Designing a minibinder against a bacterial alpha/beta hydrolase

The surface this binder covers, on a bacterial protein of the alpha/beta hydrolase family, is built mostly from loops. It mixes glycines and prolines with aromatic rings, small polar side chains and several acidic residues. The binder is a helical protein of 90 residues that lays its first helix across these loops, with a smaller contribution from its second.

Target sequence: MAETRQVLFIQGGGAGAHDEWDDKLSDGLRRELGDGYEVRYPRMPDEADPSYARWSAAIRREMAALDDGDVVVGHSVGATILVNALAERPPEPELGAIVLVAAPFVGAGGWPGDEFELPDDLGARLPQGVPVHVFHGLRDETAPPSHADLYARAIPQAQLHLLPGRDHQLNNDLTEVAKTIVREDRGSVTQE

Starting binder sequence: VSSRAMIKLFAFVPYLTKKPGVSPLLKRAAVEVLRNGERMTDAQVDRFIELLDEVDGNLGDEEIDRIAEYAEEGDFDGVLEILQEVKDRL

The two are predicted to dock like this:
Amino acid sequence: MAETRQVLFIQGGGAGAHDEWDDKLSDGLRRELGDGYEVRYPRMPDEADPSYARWSAAIRREMAALDDGDVVVGHSVGATILVNALAERPPEPELGAIVLVAAPFVGAGGWPGDEFELPDDLGARLPQGVPVHVFHGLRDETAPPSHADLYARAIPQAQLHLLPGRDHQLNNDLTEVAKTIVREDRGSVTQE
Amino acid sequence: VSSRAMIKLFAFVPYLTKKPGVSPLLKRAAVEVLRNGERMTDAQVDRFIELLDEVDGNLGDEEIDRIAEYAEEGDFDGVLEILQEVKDRL
Repeated sequence: MAETRQVLFIQGGGAGAHDEWDDKLSDGLRRELGDGYEVRYPRMPDEADPSYARWSAAIRREMAALDDGDVVVGHSVGATILVNALAERPPEPELGAIVLVAAPFVGAGGWPGDEFELPDDLGARLPQGVPVHVFHGLRDETAPPSHADLYARAIPQAQLHLLPGRDHQLNNDLTEVAKTIVREDRGSVTQE
Repeated sequence: VSSRAMIKLFAFVPYLTKKPGVSPLLKRAAVEVLRNGERMTDAQVDRFIELLDEVDGNLGDEEIDRIAEYAEEGDFDGVLEILQEVKDRL
């Protein structure tokens, strides 16, 4: 019997992010993916004041419940913390894909570093052979689109998706994200 | 500014701009503060968030324009002074 593919969706920060903003993203992703996928949308601790220690610990707990081939998606600061946690230590399951949506870059050329600073060799620290996809709206007034270029440089294996006319929430439309997840899933299944 | 203060400011601006009844002028001013957030001290960030929450939309268009101008100029004490004056009259 075919297994349901899990997609772990990590919220962004801010009061109301889980229940008022990003719930629309996770619900939309769930609708676009349809049958065969299960979107997990855990609540992050103290969403108005994210800390790396608390968020990375929560993300690691959620990733430990995933199976090989499952997908992780982060939005905004959730993406920044997710990718940093992955670079620190790979999860036990072999992930099917890593998807970063509207992620601020903390480091040279981006926002000032310290607690959330990304390592210089980010791409080399990520799990080998796992596809990385970076999505960013060109009308994002909150996390500048130039941060997506910083991610593309820091993660040479990543595929960059710059979306015209889209804001920080991608206008609540994750169609392109969903299609990418399905494409990666189908690609892994056809291997012999 | 520390990355944590920057992240707090970043998370607060979308919250503010998505609240019902937030004028387009206030949205633009909040984005201007965010755009200049690297130039703020952690204390200025914390105070800005606290004051803006306390005034809770009781800002006139003239005050909002002045906030945006101060933020663009990097005069964050000017931003905080406006917000404090509004709070004091509530």

All structures and binding outcomes described here come from computational prediction, not from measurement. Each design is made from the best one so far, called the parent, and is compared with it.

Q: What does Ala11→Ser, in the binder's first helix, do?

A: It is predicted to be harmless, with no clear benefit. Alanine rests against target Gly13, and serine does the same. The added hydroxyl takes up little room and gains no steady hydrogen bond to the target, which may be why so little changes. The starting design remains the parent.

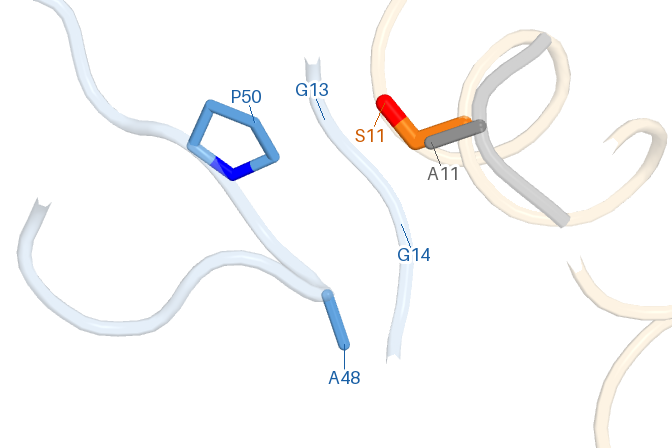
Ala11→Ser, with the old side chain in gray, the new one in orange, and target Gly13, Gly14, Ala48 and Pro50 in blue. The close-ups each come from a single predicted structure, whose polar contacts are dashed; the text follows the consensus of the predictions, so the two can differ.

Q: How does the first helix take Arg4→Leu together with Tyr15→Ile?

A: Predicted binding is greatly reduced, and neither mutation is kept. In the parent, Arg4 forms salt bridges with target Asp49 and Glu115 and lies against Ser51 and Phe116, while Tyr15 touches target Ala15. The mutant cannot be placed reliably on the target. Leucine has no charge to offer the acids, a plausible cause, but the loss of the tyrosine ring could also matter.

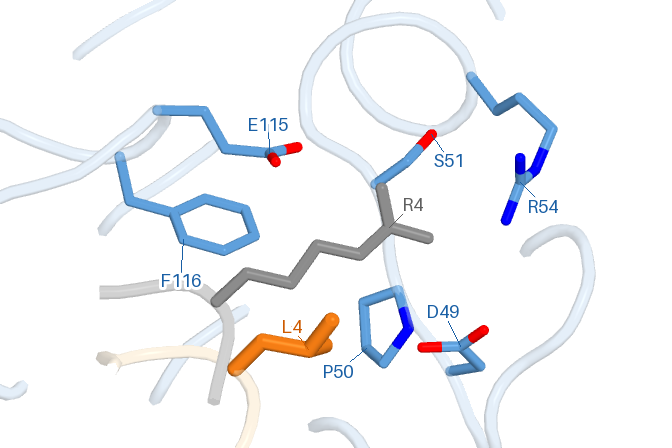
Arg4→Leu beside target Asp49, Ser51, Glu115 and Phe116.

Q: What about Ser2→Asn, in the opening loop, with Glu38→Val, in the second helix?

A: The pair is computed to be strongly unfavorable and is dropped. Binder Ser2 only grazes target Asp114, and Glu38 leans on target Pro112. After the change, the binder's placement is too uncertain to read new contacts from. Valine is short and generally a poor helix former, but the blame cannot be divided between the mutations.

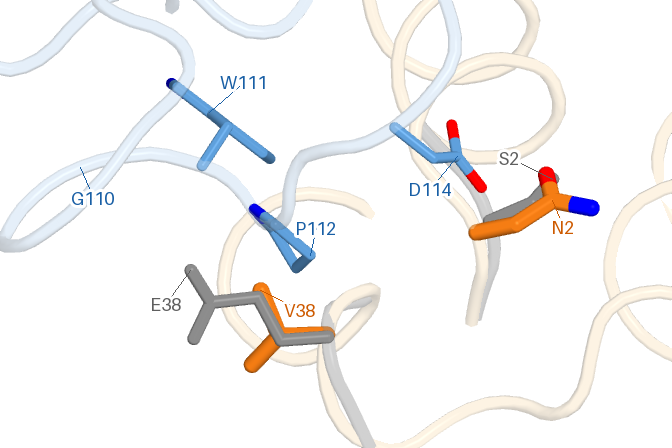
Ser2→Asn and Glu38→Val, with target Gly110, Trp111, Pro112 and Asp114.

Q: How does Ala11→Ile fare alongside Glu38→Asp?

A: This design is predicted to diminish binding, so the parent stands. Ile11 keeps alanine's contact with target Gly13 and also reaches Gly14 and Pro50, while Asp38 still meets target Pro112. More contact is therefore no guarantee of a better fit. Isoleucine may crowd the glycine loop, or aspartate may weaken the second helix.

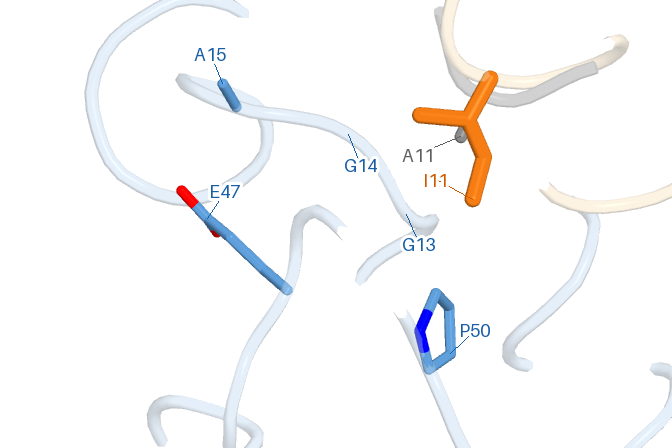
Ala11→Ile near target Gly13, Gly14, Ala15 and Pro50.

Q: What comes of Lys8→Arg in the first helix?

A: Predicted binding is essentially unchanged, and lysine stays. Lys8 lies against target Asp49, and arginine keeps that contact while adding a salt bridge to it. Since Asp49 already pairs with binder Arg4, another positive partner may have little to add.

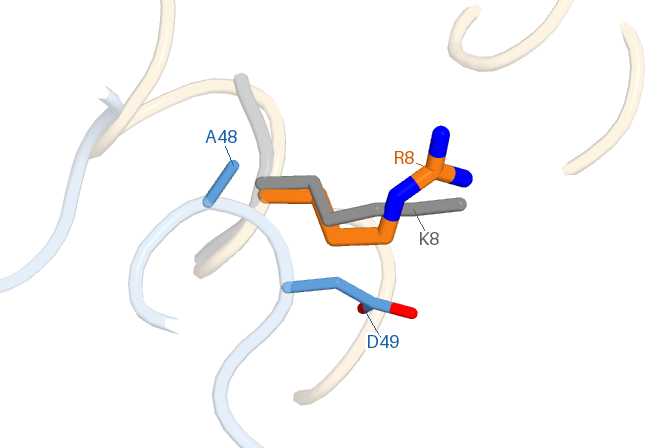
Lys8→Arg next to target Ala48 and Asp49.

Q: What happens with Arg4→Gly alone?

A: It is predicted to destabilize the complex severely, and is discarded. Glycine removes the whole side chain that links target Asp49 and Glu115 and touches Ser51 and Phe116, and no dependable bound arrangement emerges. This single mutation shows that position 4 matters in its own right, probably through those contacts, though glycine can also loosen a helix.

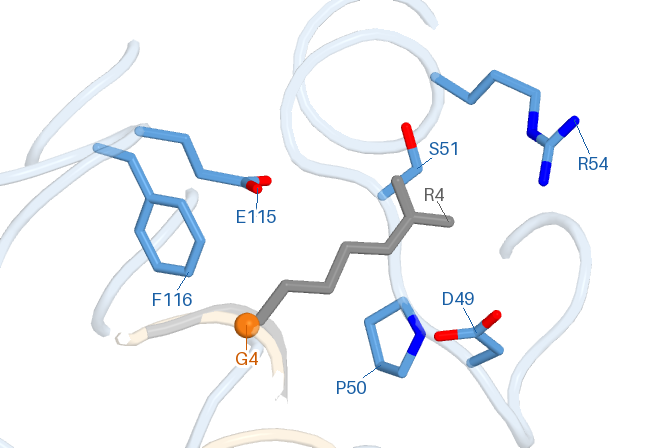
Arg4→Gly among target Asp49, Ser51, Glu115 and Phe116.

Q: And Arg4→Lys combined with Glu38→Val?

A: The combination is predicted to be harmful and is not kept. Lys4 retains the salt bridge to target Asp49 and the contact with Phe116, and makes backbone-mediated hydrogen bonds with Pro50 and Asp114, but it no longer pairs with Glu115. Val38 loses hold of target Pro112, and binder Ser3 loses its hydrogen bonds to the backbone of target Glu115 and Phe116. Lysine may be only a partial substitute for arginine's broad charged tip, although valine could share the responsibility.

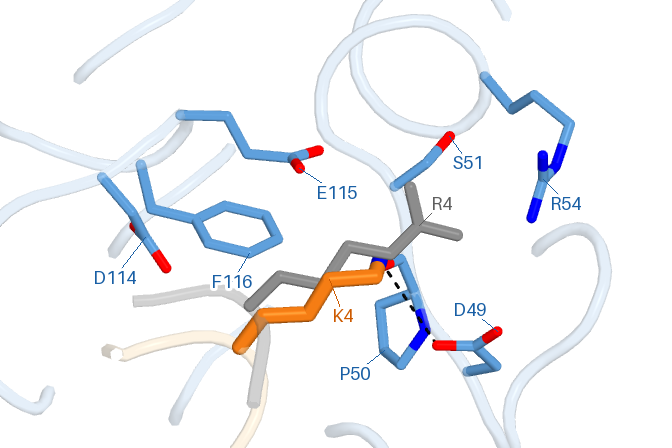
Arg4→Lys with target Asp49, Pro50, Asp114, Glu115 and Phe116.

Q: What does reversing the charge with Arg4→Glu do?

A: It is computed to be highly unfavorable, so arginine stays. The parent's Arg4 sits near target Arg54, a like charge that glutamate might in principle attract. However, its salt bridge partners, Asp49 and Glu115, are both acidic, and their repulsion probably dominates. The mutant has no reliable position on the target.

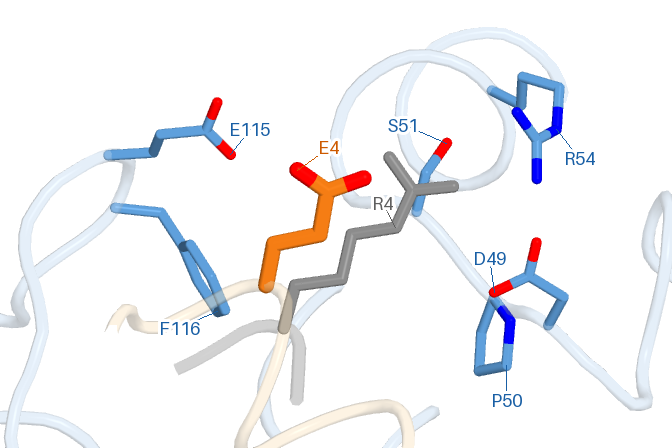
Arg4→Glu near target Asp49, Arg54 and Glu115.

Q: What is the effect of Leu52→Met in the third helix?

A: It is predicted to boost binding greatly, and this design becomes the parent. Neither leucine nor methionine makes lasting contact with the target here, though binder Ser3 gains a contact with target Gly113. The contacts do not explain so large a gain. The more flexible methionine might adjust how the binder's helices settle together.

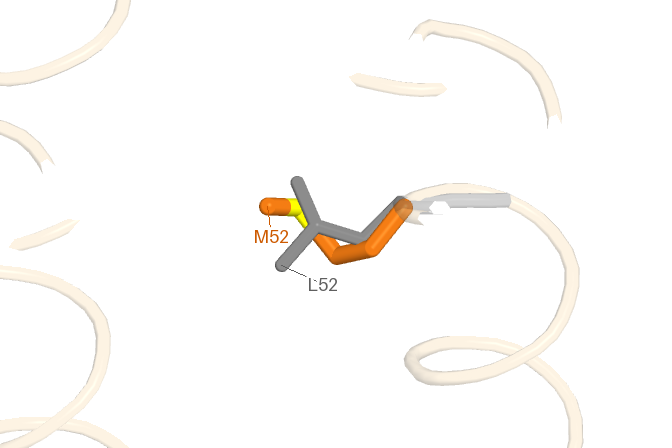
Leu52→Met, with no target residue close enough to be drawn.

Q: How does the new parent respond to Ala11→Ser with Glu38→Met?

A: Predicted binding is improved, and both mutations are carried forward. Ser11 touches target Gly13 just as alanine does. Met38 keeps glutamate's contact with target Pro112 and extends to Trp111, rings that suit a long, nonpolar side chain. Because Ala11→Ser alone makes little difference in the starting design, methionine is the likelier source of the gain, though it is not tested by itself.

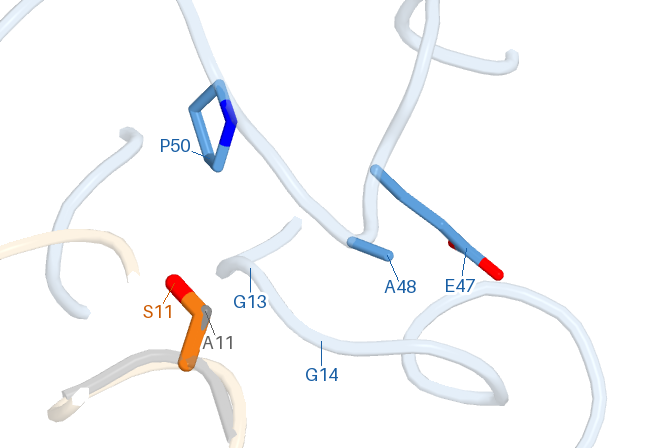
Ala11→Ser beside target Gly13, Gly14, Glu47, Ala48 and Pro50.

Q: What follows from Ser2→Glu in the opening loop?

A: The mutation is predicted to be very harmful, and serine is retained. Where serine just brushes target Asp114, glutamate brings a negative charge close to that acid. Binder Ser3 loses its hydrogen bonds to the backbone of target Glu115 and Phe116, and Arg4 loses the one it makes in this parent to the backbone of target Pro50. Repulsion plausibly unseats this end of the helix.

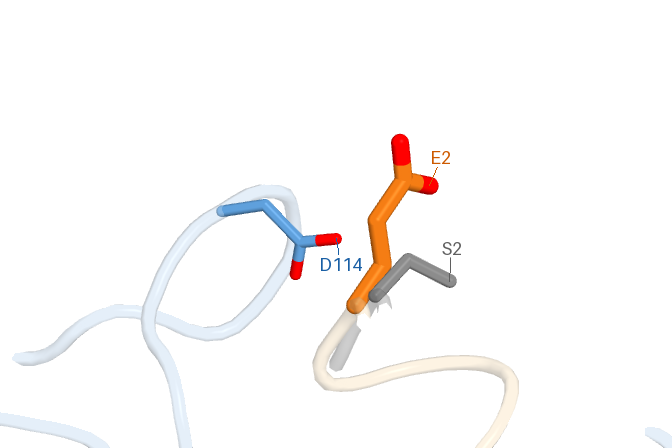
Ser2→Glu next to target Asp114.

Q: How does Phe10→His, midway along the first helix, turn out?

A: It is computed to be unfavorable and is set aside. In the parent, Phe10 nestles among target Ser76, Pro104, Trp111, Thr142, Ala143 and His168. Histidine keeps most of these neighbors and forms hydrogen bonds to Ser76 and the backbone of Thr142, but loses Pro104. The new polar bonds apparently do not make up for the larger, more hydrophobic ring.

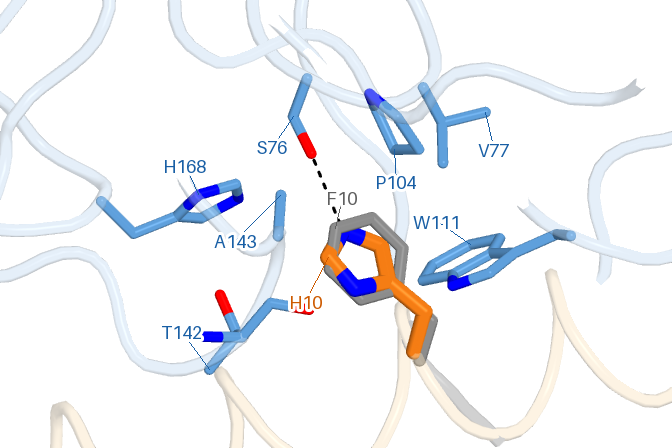
Phe10→His among target Ser76, Pro104, Trp111, Thr142, Ala143 and His168.

Q: What do Thr17→Ile and Lys18→Tyr do at the far end of that helix?

A: Together they are predicted to diminish binding sharply, and neither is kept. Thr17 has no stable partner on the target, and isoleucine only skims Thr142. Lys18 lies against target Trp21 and Gln169, whereas tyrosine trades Trp21 for His168. At the helix's other end, Ser3 gains a hydrogen bond to the backbone of target Asp114 but lets go of Phe116, and Arg4 loses its salt bridge to target Glu115. The bulkier pair may shift the whole helix.

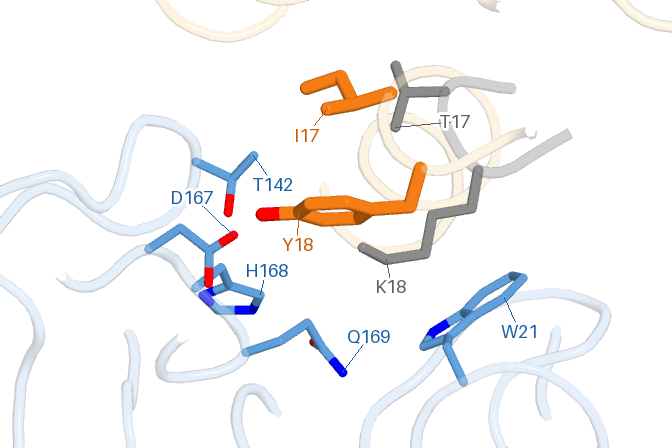
Thr17→Ile and Lys18→Tyr with target Trp21, Thr142, His168 and Gln169.

Q: What about Asp88→Glu in the fifth helix?

A: It is computed to be neutral, and the parent is left as it is. Neither residue engages the target steadily. The mutation preserves the charge and lengthens the side chain by a single carbon, so there is little reason for the interface to respond.

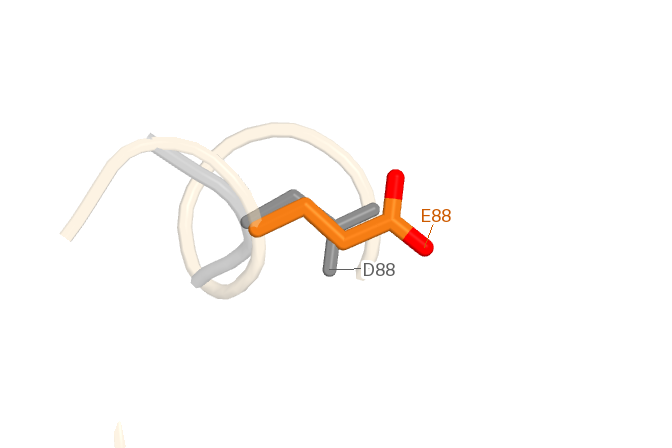
Asp88→Glu, with no target residue near enough to show.

Q: What is the result of Phe10→Asn?

A: Predicted binding is reduced by a wide margin, so phenylalanine stays. Asparagine still reaches target Trp111 and Thr142 but gives up Ser76, Pro104, Ala143 and His168. Binder Ser3 also exchanges its hold on target Glu115 and Phe116 for contacts with Val106 and Pro112. Taken with the milder loss for histidine, this suggests that the pocket prefers a large, nonpolar ring.

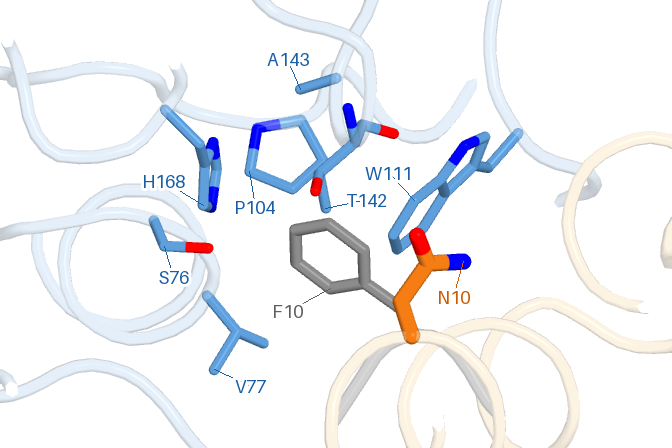
Phe10→Asn surrounded by target Ser76, Pro104, Trp111, Thr142, Ala143 and His168.

Q: How does Pro14→Asp, in the first helix, fare?

A: It is predicted to be helpful and joins the parent. Proline rests on target Trp21, while aspartate makes only glancing contact with Gly13, Thr142 and His168. Elsewhere, binder Arg4 gains contact with target Pro50 and Lys18 gains a hydrogen bond to target Gln169, although Val31 parts from target Glu141. Aspartate's own contacts hardly explain the gain. Removing a proline, which cannot donate a backbone hydrogen bond, may let the helix sit better.

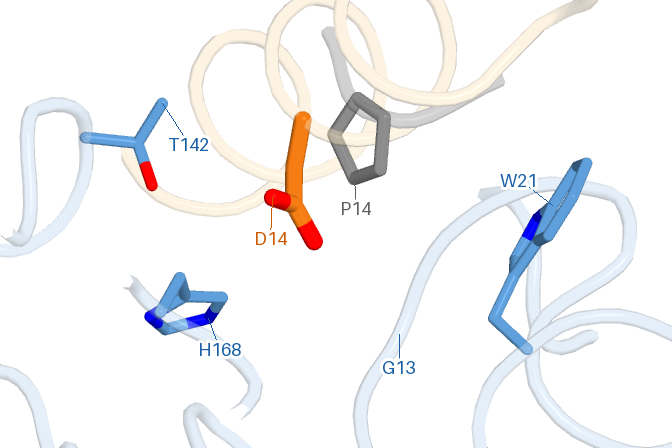
Pro14→Asp near target Gly13, Trp21, Thr142 and His168.

Q: What does the neighboring mutation Val13→Tyr do?

A: It is predicted to destabilize the complex markedly and is not adopted. Valine scarcely reaches target Thr142, whereas tyrosine settles against it, and binder Met6 gains contact with target Pro112. But Ser3 loses its hydrogen bond to the backbone of target Phe116, and Arg4 loses both its hydrogen bond and its packing with target Pro50. Making room for the ring may pull the start of the helix out of place.

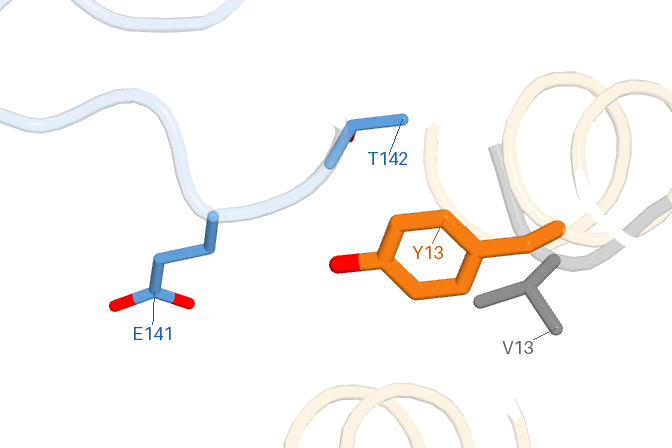
Val13→Tyr beside target Glu141 and Thr142.

Q: What happens with Lys18→Phe?

A: Predicted binding is about the same, and lysine is kept. Phenylalanine preserves the contacts with target Trp21 and Gln169 but cannot make lysine's hydrogen bond to Gln169. Meanwhile, binder Asp14 gains a hydrogen bond to target His168. These changes may offset each other, or packing may simply matter more than charge here.

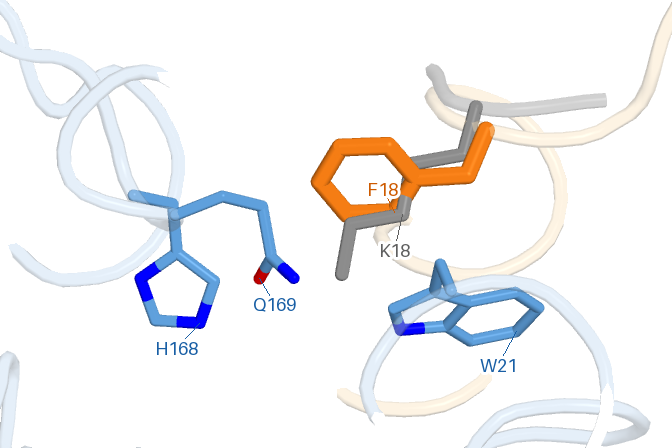
Lys18→Phe with target Trp21, His168 and Gln169.

The best design overall carries Ala11→Ser, Pro14→Asp, Glu38→Met and Leu52→Met. Its predicted binding is greatly improved over the start, and its interface is modelled with confidence.

Final binder sequence: VSSRAMIKLFSFVDYLTKKPGVSPLLKRAAVEVLRNGMRMTDAQVDRFIELMDEVDGNLGDEEIDRIAEYAEEGDFDGVLEILQEVKDRL

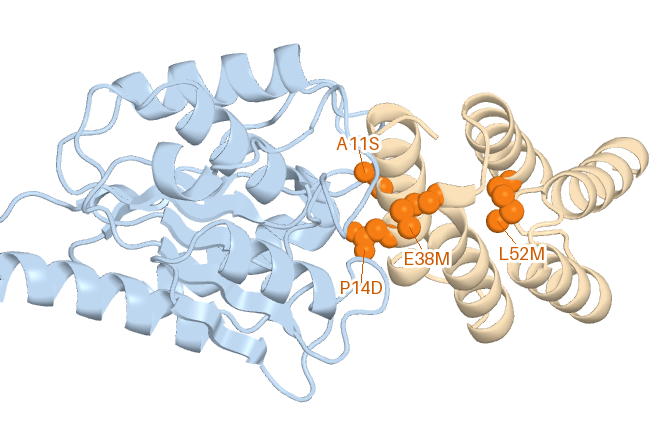
The whole final complex, with the target in pale blue, the binder in pale orange, and the side chains that differ from the start as orange spheres.

Against this target, the predictions favor a helix anchored by binder positions 3, 4 and 10. Ser3 offers a small hydroxyl to the backbone of target Glu115 and Phe116, and losing its bond to Phe116 repeatedly accompanies weaker predicted binding. Position 4 does best with arginine, which spans target Asp49 and Glu115. Position 10 does best with phenylalanine, in the pocket lined by target Pro104, Trp111, Thr142, Ala143 and His168.

Nonpolar side chains fill in around these anchors. Binder Met6 and Ile7, neither of them varied, meet target Trp111, and Ile7 also touches Pro50, Val77 and Phe116. Methionine appears to suit position 38, over target Trp111 and Pro112. Position 11 accepts alanine or serine, position 8 lysine or arginine, and position 18 lysine or phenylalanine. Asp14 and Met52 are also favored, probably for indirect reasons.

The predictions argue against an acid at binder position 2 or 4, the loss of Arg4, a smaller polar residue at position 10, and a bulky ring at position 13. A new contact appears to be worth little if it disturbs the start of the first helix.